Q: The target is the ArnR1-like winged helix-turn-helix domain-containing protein from Methanocella, or possibly one domain of it.

Target sequence: MTSMSHGHDEPQEQLEHIFKCYCETGLTLATLAVVRRGASTISEARDNIASYTAEMMIVDEKKLARELEDLVRQGCVELKEGRYYITPKGKNLMFIMLKQWNKYVDAMNNLWGCYYGA

Starting binder: SSDFIKEFKDLAREVKKKMKSGSLTLEEARELMKELIDLLEKEVDKGDEESIFHAQFLVNLAAFHIYKYMVKQGK

Predicted structure:
């Protein structure tokens, strides 16, 4: 029996879900961060995300292409001659996400009563 | 800052190497988490808001990897 309303999942399964959400939100942030610093093609953006995160985040090019397409549709990134550039709207989104990210991390630390090194 | 990035990459490389080989003990994992937090605190002291946000994201990402490893090893 599985009941989503009761949260019978093992702690490890809950952690995997939280990590997946962290990485999905983090993908948008990492993408904006590397494009802002001069990432130009999808391949370059993928390599720069890997470098930026010390290979803690390695992204499939198809998934990154979809992420970039979404950001272009939102007006946060601009595609010019095969290269992606951040727009003022994209810089604003990045700052909003950085603020939200810090609030999320603070809430998680408070919830566990233990910072990562405790 | 460029100091943070270099130090973070060195720590992250060590973390990845030990987790991949399975040689990371729980005590070593705790010490690596302390090193990551100490590195973040140094970057926070510099006062550059954007650099602090990036450092928080990167340190937390690495710490989540370590925590996941510790939970798996604790089974």

A: All structures and outcomes here are computed predictions, not measurements.

Q: What does F57Y+F64I do to the starting binder?

A: Phe57 sits among target Tyr22, Gly26, Leu29, Tyr52 and Trp101, and Phe64 against target Leu15, Ile18, Phe19 and Trp112. The variant ranks lower. The binder shifts, with Tyr57 hydrogen-bonding to the target's Gly26 backbone and Ile64 moving to target Tyr22, Trp101 and Val105. Either mutation could be responsible.

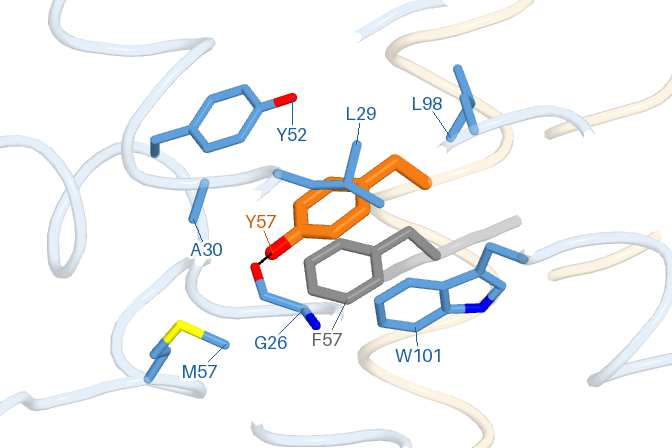
F57Y near target Gly26, Leu29 and Trp101, with the old side chain gray, the new one orange and target residues blue. Here and below, any dashes link polar atoms that lie close in one sampled model; only those that persist from model to model count as bonds in the text.

Q: What about L58E, in the binder's third helix?

A: Leu58 rests on target Tyr52 and Thr53. The mutant is predicted to bind far worse, with no reliable placement on the target. Burying a charge in this packed spot is probably costly.

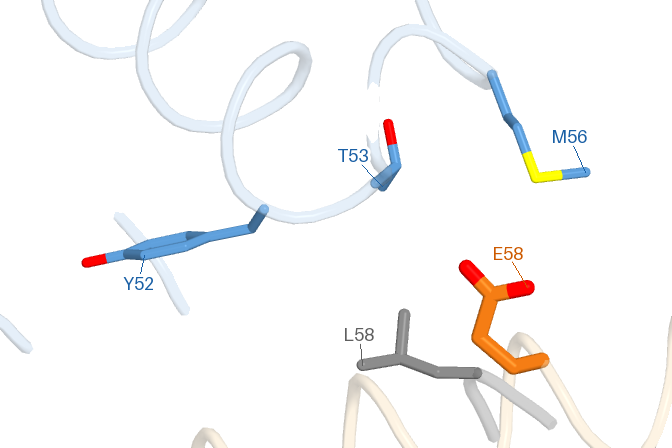
L58E beside target Tyr52, Thr53 and Met56.

Q: And F53M+N60I?

A: Phe53 touches target Leu98, and Asn60 target Val105. This pair ranks far lower and yields no trustworthy complex. Losing the ring or crowding position 60 with a branched side chain might explain it.

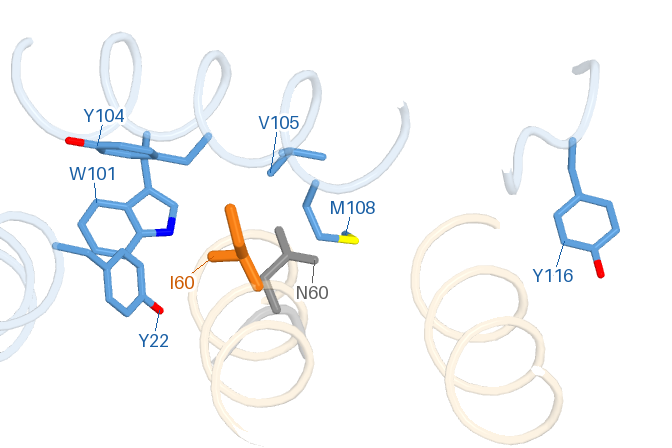
N60I near target Tyr22, Trp101 and Val105.

Q: How does F53Q+L58N fare?

A: It replaces the side chains facing target Leu98, Tyr52 and Thr53. Predicted binding is much worse, and the docking is uncertain. Polar amides likely make poor substitutes for two hydrophobic contacts.

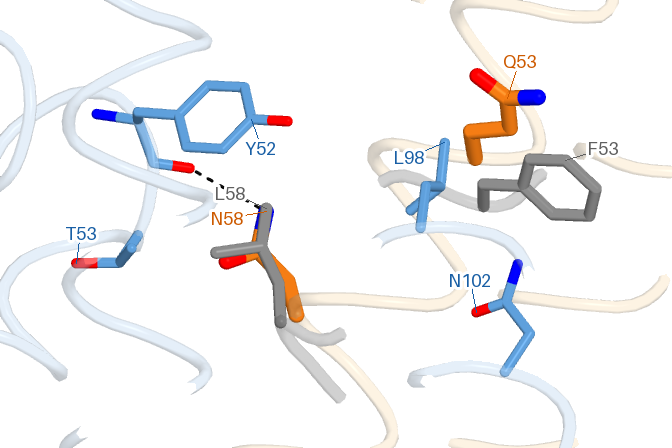
F53Q+L58N with target Tyr52, Thr53 and Leu98.

Q: What happens with K9I+F57Y?

A: Lys9, in the first helix, hydrogen-bonds to target Ser51 and touches Ala54, while Phe57 lies by target Trp101. The ranking drops sharply, with no dependable pose. Isoleucine cannot make lysine's side-chain bond, and tyrosine's hydroxyl may fit poorly in a largely nonpolar pocket.

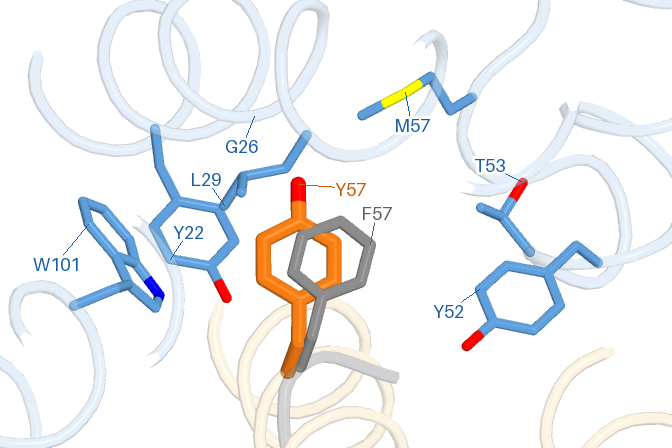
F57Y among target Tyr22, Leu29, Tyr52 and Trp101.

Q: And E50L+F57Q+A63I?

A: Glu50 forms a salt bridge with target Arg36 and touches Phe95, Phe57 occupies its pocket, and Ala63 has no consistent partner. The design ranks far lower and finds no convincing position. Removing both a charge pair and an aromatic anchor is a plausible cause.

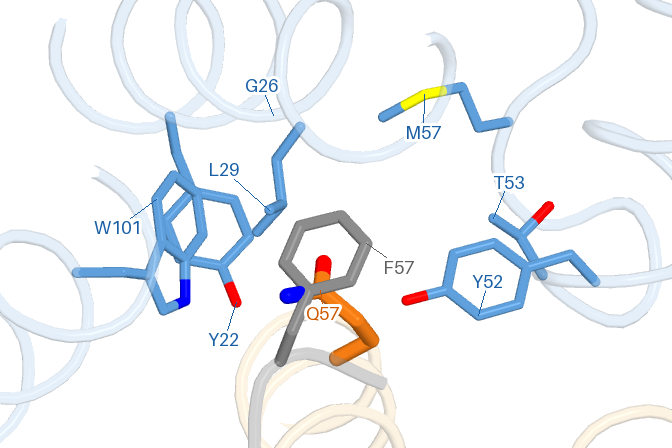
F57Q laid onto the baseline pose, near target Tyr22, Tyr52 and Trp101.

Q: What comes of F53L+N60G?

A: The old residues contact target Leu98 and Val105, respectively. This design is predicted to bind better and becomes the baseline. Leu53 reaches target Phe95, Leu98 and Lys99, while Gly60 only grazes target Trp101 and Val105. Glycine may let the helix settle closer, though this round cannot separate the two mutations.

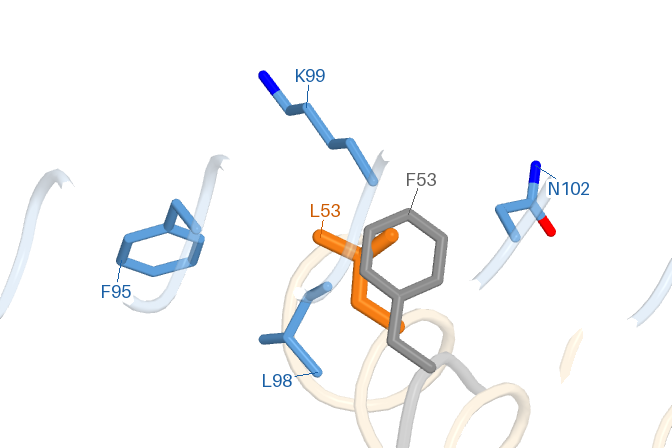
F53L beside target Phe95, Leu98 and Lys99.

Q: What does Y67E do?

A: In the baseline, Tyr67 lies against target Met108 and Trp112. The mutant ranks much lower. Glu67 touches target Phe19 and Met108 but loses Trp112, and a carboxylate probably suits these hydrophobic neighbours badly.

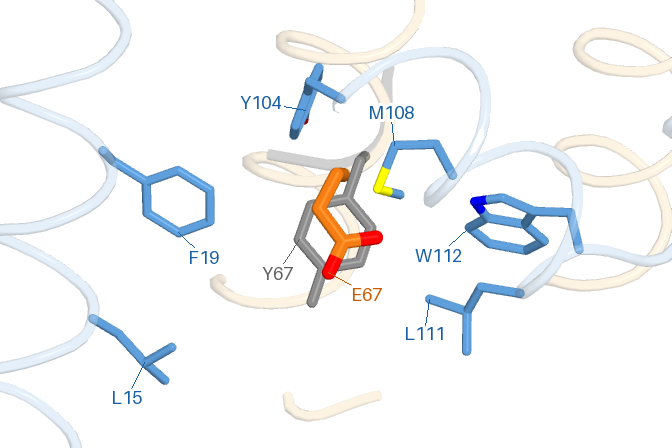
Y67E near target Phe19, Met108 and Trp112.

Q: How about E50D+L53F+K72R?

A: Glu50 pairs with target Arg36, Leu53 contacts target Phe95, Leu98 and Lys99, and Lys72 has no lasting contact. The combination ranks higher and is the new baseline. Asp50 keeps the salt bridge, Phe53 nestles against target Leu29, Met94 and Leu98, and Arg72 adds a bridge to target Glu16. Both packing and charge pairing may contribute.

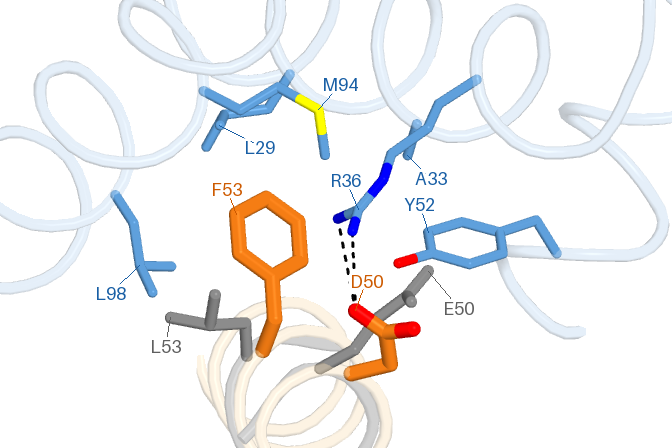
L53F and E50D near target Leu29, Arg36 and Met94, with the old binder laid onto the new pose.

Q: And F8I+K9L+F57K?

A: Phe8 and Lys9 touch target Ala54, with Phe8 also on Met56, and Phe57 is surrounded by target residues including Leu29, Ala30 and Trp101. The variant is predicted to bind far worse and cannot be placed reliably. A charge in that pocket is the likeliest culprit, although it is not tested alone.

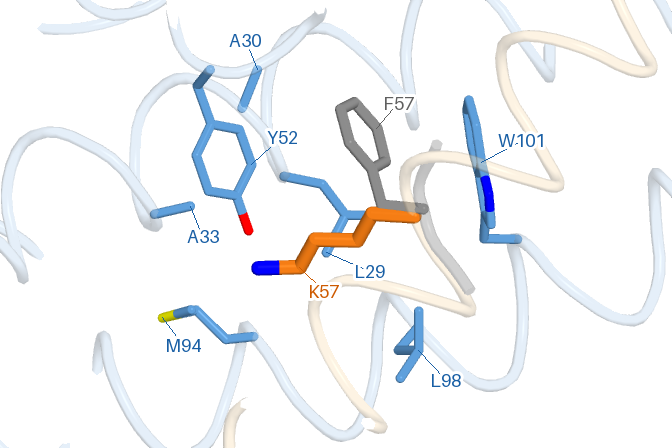
F57K laid onto the baseline pose, near target Leu29, Tyr52 and Trp101.

Q: What is the effect of F64V?

A: Phe64 now covers target Phe19, Tyr22, Cys23 and Met108. Valine ranks lower. It loses Cys23, and other binder contacts with target Trp112 and Tyr116 disappear. As with isoleucine earlier, a smaller side chain seems to underfill the site.

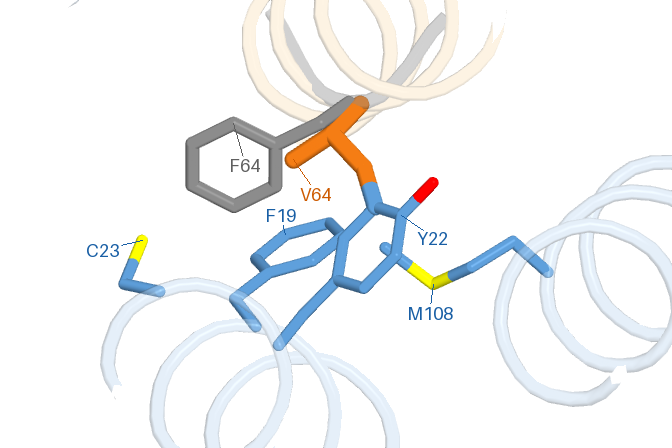
F64V with target Phe19, Tyr22, Cys23 and Met108.

Q: What about L26E+F57M+Y67V?

A: Leu26, in the second helix, leans on target Trp112 and Tyr116. Phe57 fills its pocket, and Tyr67 contacts target Phe19, Met108 and Trp112 and hydrogen-bonds to Asn109. Together the mutations rank far lower. Glu26 merely brushes target Tyr116, Met57 keeps only target Leu29 and Ala30, and Val67 retains target Phe19 and Trp112. Thinner packing at 57 is one likely cause.

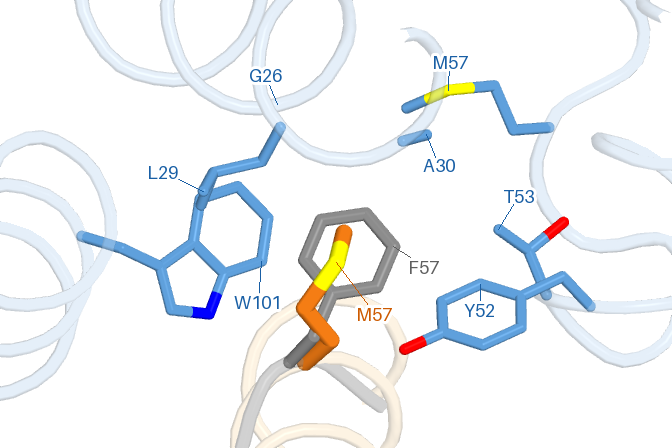
F57M among target Leu29, Ala30, Tyr52 and Trp101.

Q: And A63W?

A: Ala63 makes no regular contact with the target. The ranking is about unchanged, and the baseline stays. Trp63 reaches target Val105, Asn109 and Tyr116, but binder Leu26, Met70 and Val71 lose Tyr116, so gains and losses may cancel.

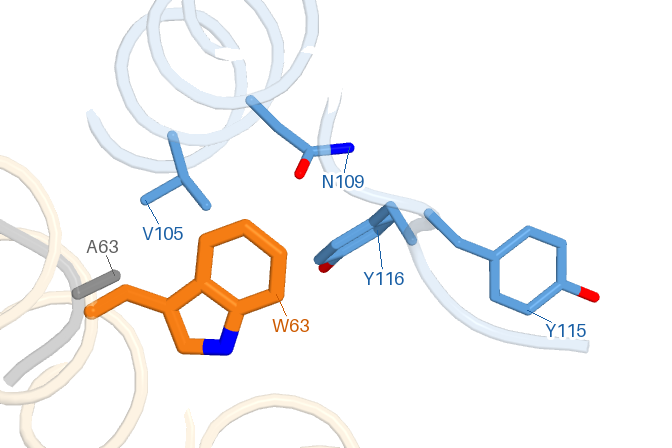
A63W near target Val105, Asn109 and Tyr116.

Q: How does K16R+F53L+M70Y do?

A: Lys16 hydrogen-bonds to the target's Ala54 backbone, Phe53 contacts target Leu29, Met94 and Leu98, and Met70 meets target Trp112 and Tyr116. Predicted binding is far worse. Arg16 has no stable partner, Leu53 touches only target Phe95 and Leu98, and Tyr70 only target Trp112. Leucine at 53 featured in an earlier gain, so the combined losses may matter more than that mutation.

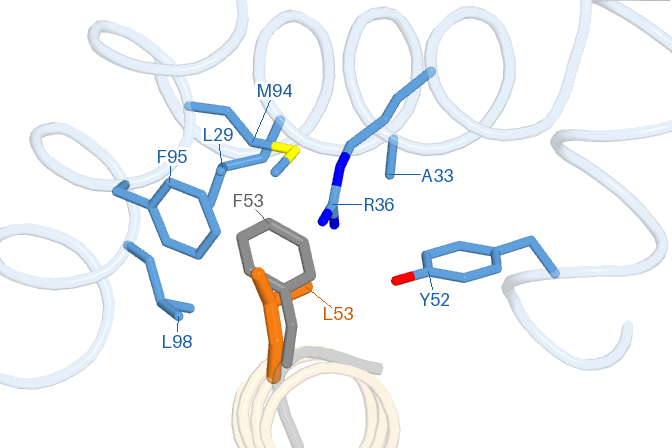
F53L near target Leu29, Met94, Phe95 and Leu98.

Q: What about L26A+V71A?

A: Leu26 touches target Trp112 and Tyr116, and Val71 target Leu15, Phe19 and Tyr116. The pair ranks about level with the baseline and is not kept. Ala26 skims target Trp112, Ala71 keeps target Phe19, and binder Lys75 picks up target Tyr116. These two side chains appear dispensable.

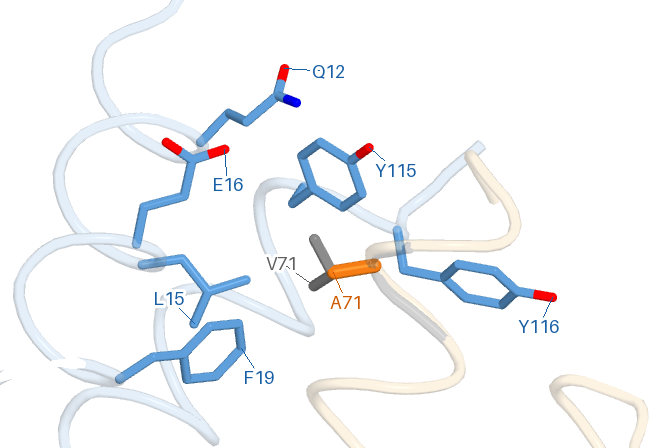
V71A near target Leu15, Phe19 and Tyr116.

Q: And F53Y?

A: Phe53 sits against target Leu29, Met94 and Leu98. The mutant ranks far lower. Tyr53 keeps the same partners, so the contacts do not explain the drop. Its hydroxyl may be buried without a hydrogen bond.

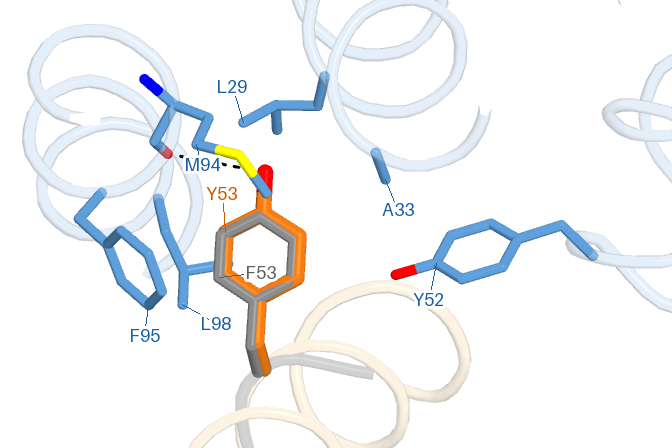
F53Y with target Leu29, Met94 and Leu98.

Q: What does F8M+A29M+G74K bring?

A: Phe8 contacts target Ala54 and Met56, Ala29 meets target Trp112, and Gly74, in the terminal loop, hardly reaches target Tyr116. The variant is predicted to bind worse. None of the new side chains holds a contact, and binder Lys16 loses its bond to target Ala54, suggesting looser interface edges.

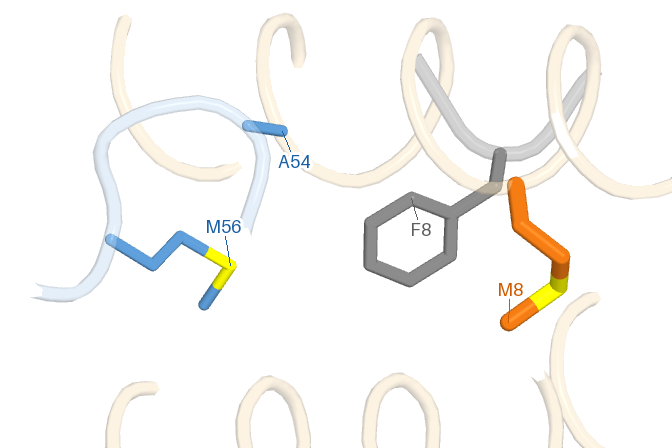
F8M beside target Ala54 and Met56.

Q: And G60M+R72K?

A: Gly60's backbone hydrogen-bonds to target Tyr22, and Arg72 pairs with target Glu16. The design ranks much lower, with no credible docking. Lysine at 72 is tolerated in earlier baselines, which points toward methionine crowding position 60.

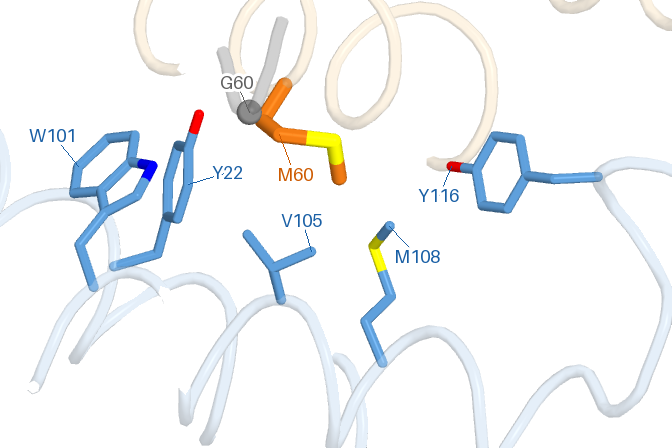
G60M near target Tyr22, Trp101 and Val105.

Q: What does Y67V do alone?

A: Tyr67 contacts target Phe19, Met108, Asn109 and Trp112. The mutant is predicted to bind better and becomes the baseline. Val67 keeps Phe19 and Trp112, while binder Phe53 gains target Ala33 and binder Lys9 bonds to the target's Ser51 backbone. A compact hydrophobic residue may seat the helix better. This also suggests that the drop with L26E+F57M+Y67V comes from the other mutations.

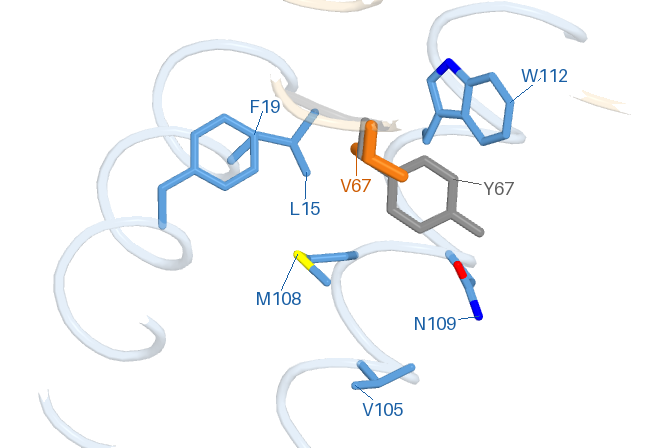
Y67V near target Phe19, Met108 and Trp112.

Q: Which design is best overall?

A: The one carrying E50D+N60G+Y67V+K72R, with Phe53 restored. It ranks far higher than the start, and its interface is predicted with confidence.

Final binder: SSDFIKEFKDLAREVKKKMKSGSLTLEEARELMKELIDLLEKEVDKGDEDSIFHAQFLVGLAAFHIVKYMVRQGK

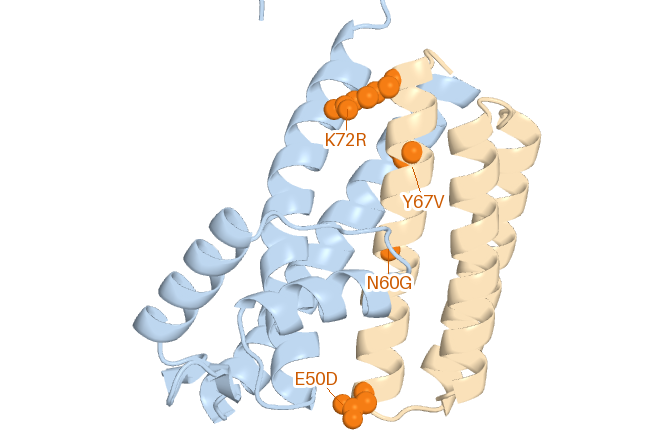
The whole final complex, with the target pale blue, the binder pale orange and side chains that differ from the start as orange spheres.

Q: What does this target want from a binder?

A: The predictions favor a hydrophobic face on the binder's third helix. It carries Phe53 against target Leu29, Met94 and Leu98, Phe57 between target Tyr52 and Trp101, Leu58 on target Tyr52 and Thr53, and Phe64 by target Phe19 and Tyr22. Every variant replacing Phe57 ranks lower, though each includes other mutations.

They also favor glycine at binder position 60 and a small hydrophobic residue at 67. Charges belong at the ends, where binder Asp50 meets target Arg36 and binder Arg72 meets target Glu16. Binder positions 26, 63 and 71 tolerate some change in size.

The choices to avoid, as predicted, are negative charge at 58 or 67, tyrosine at 53, a smaller residue at 64 and, less certainly, bulk at 60.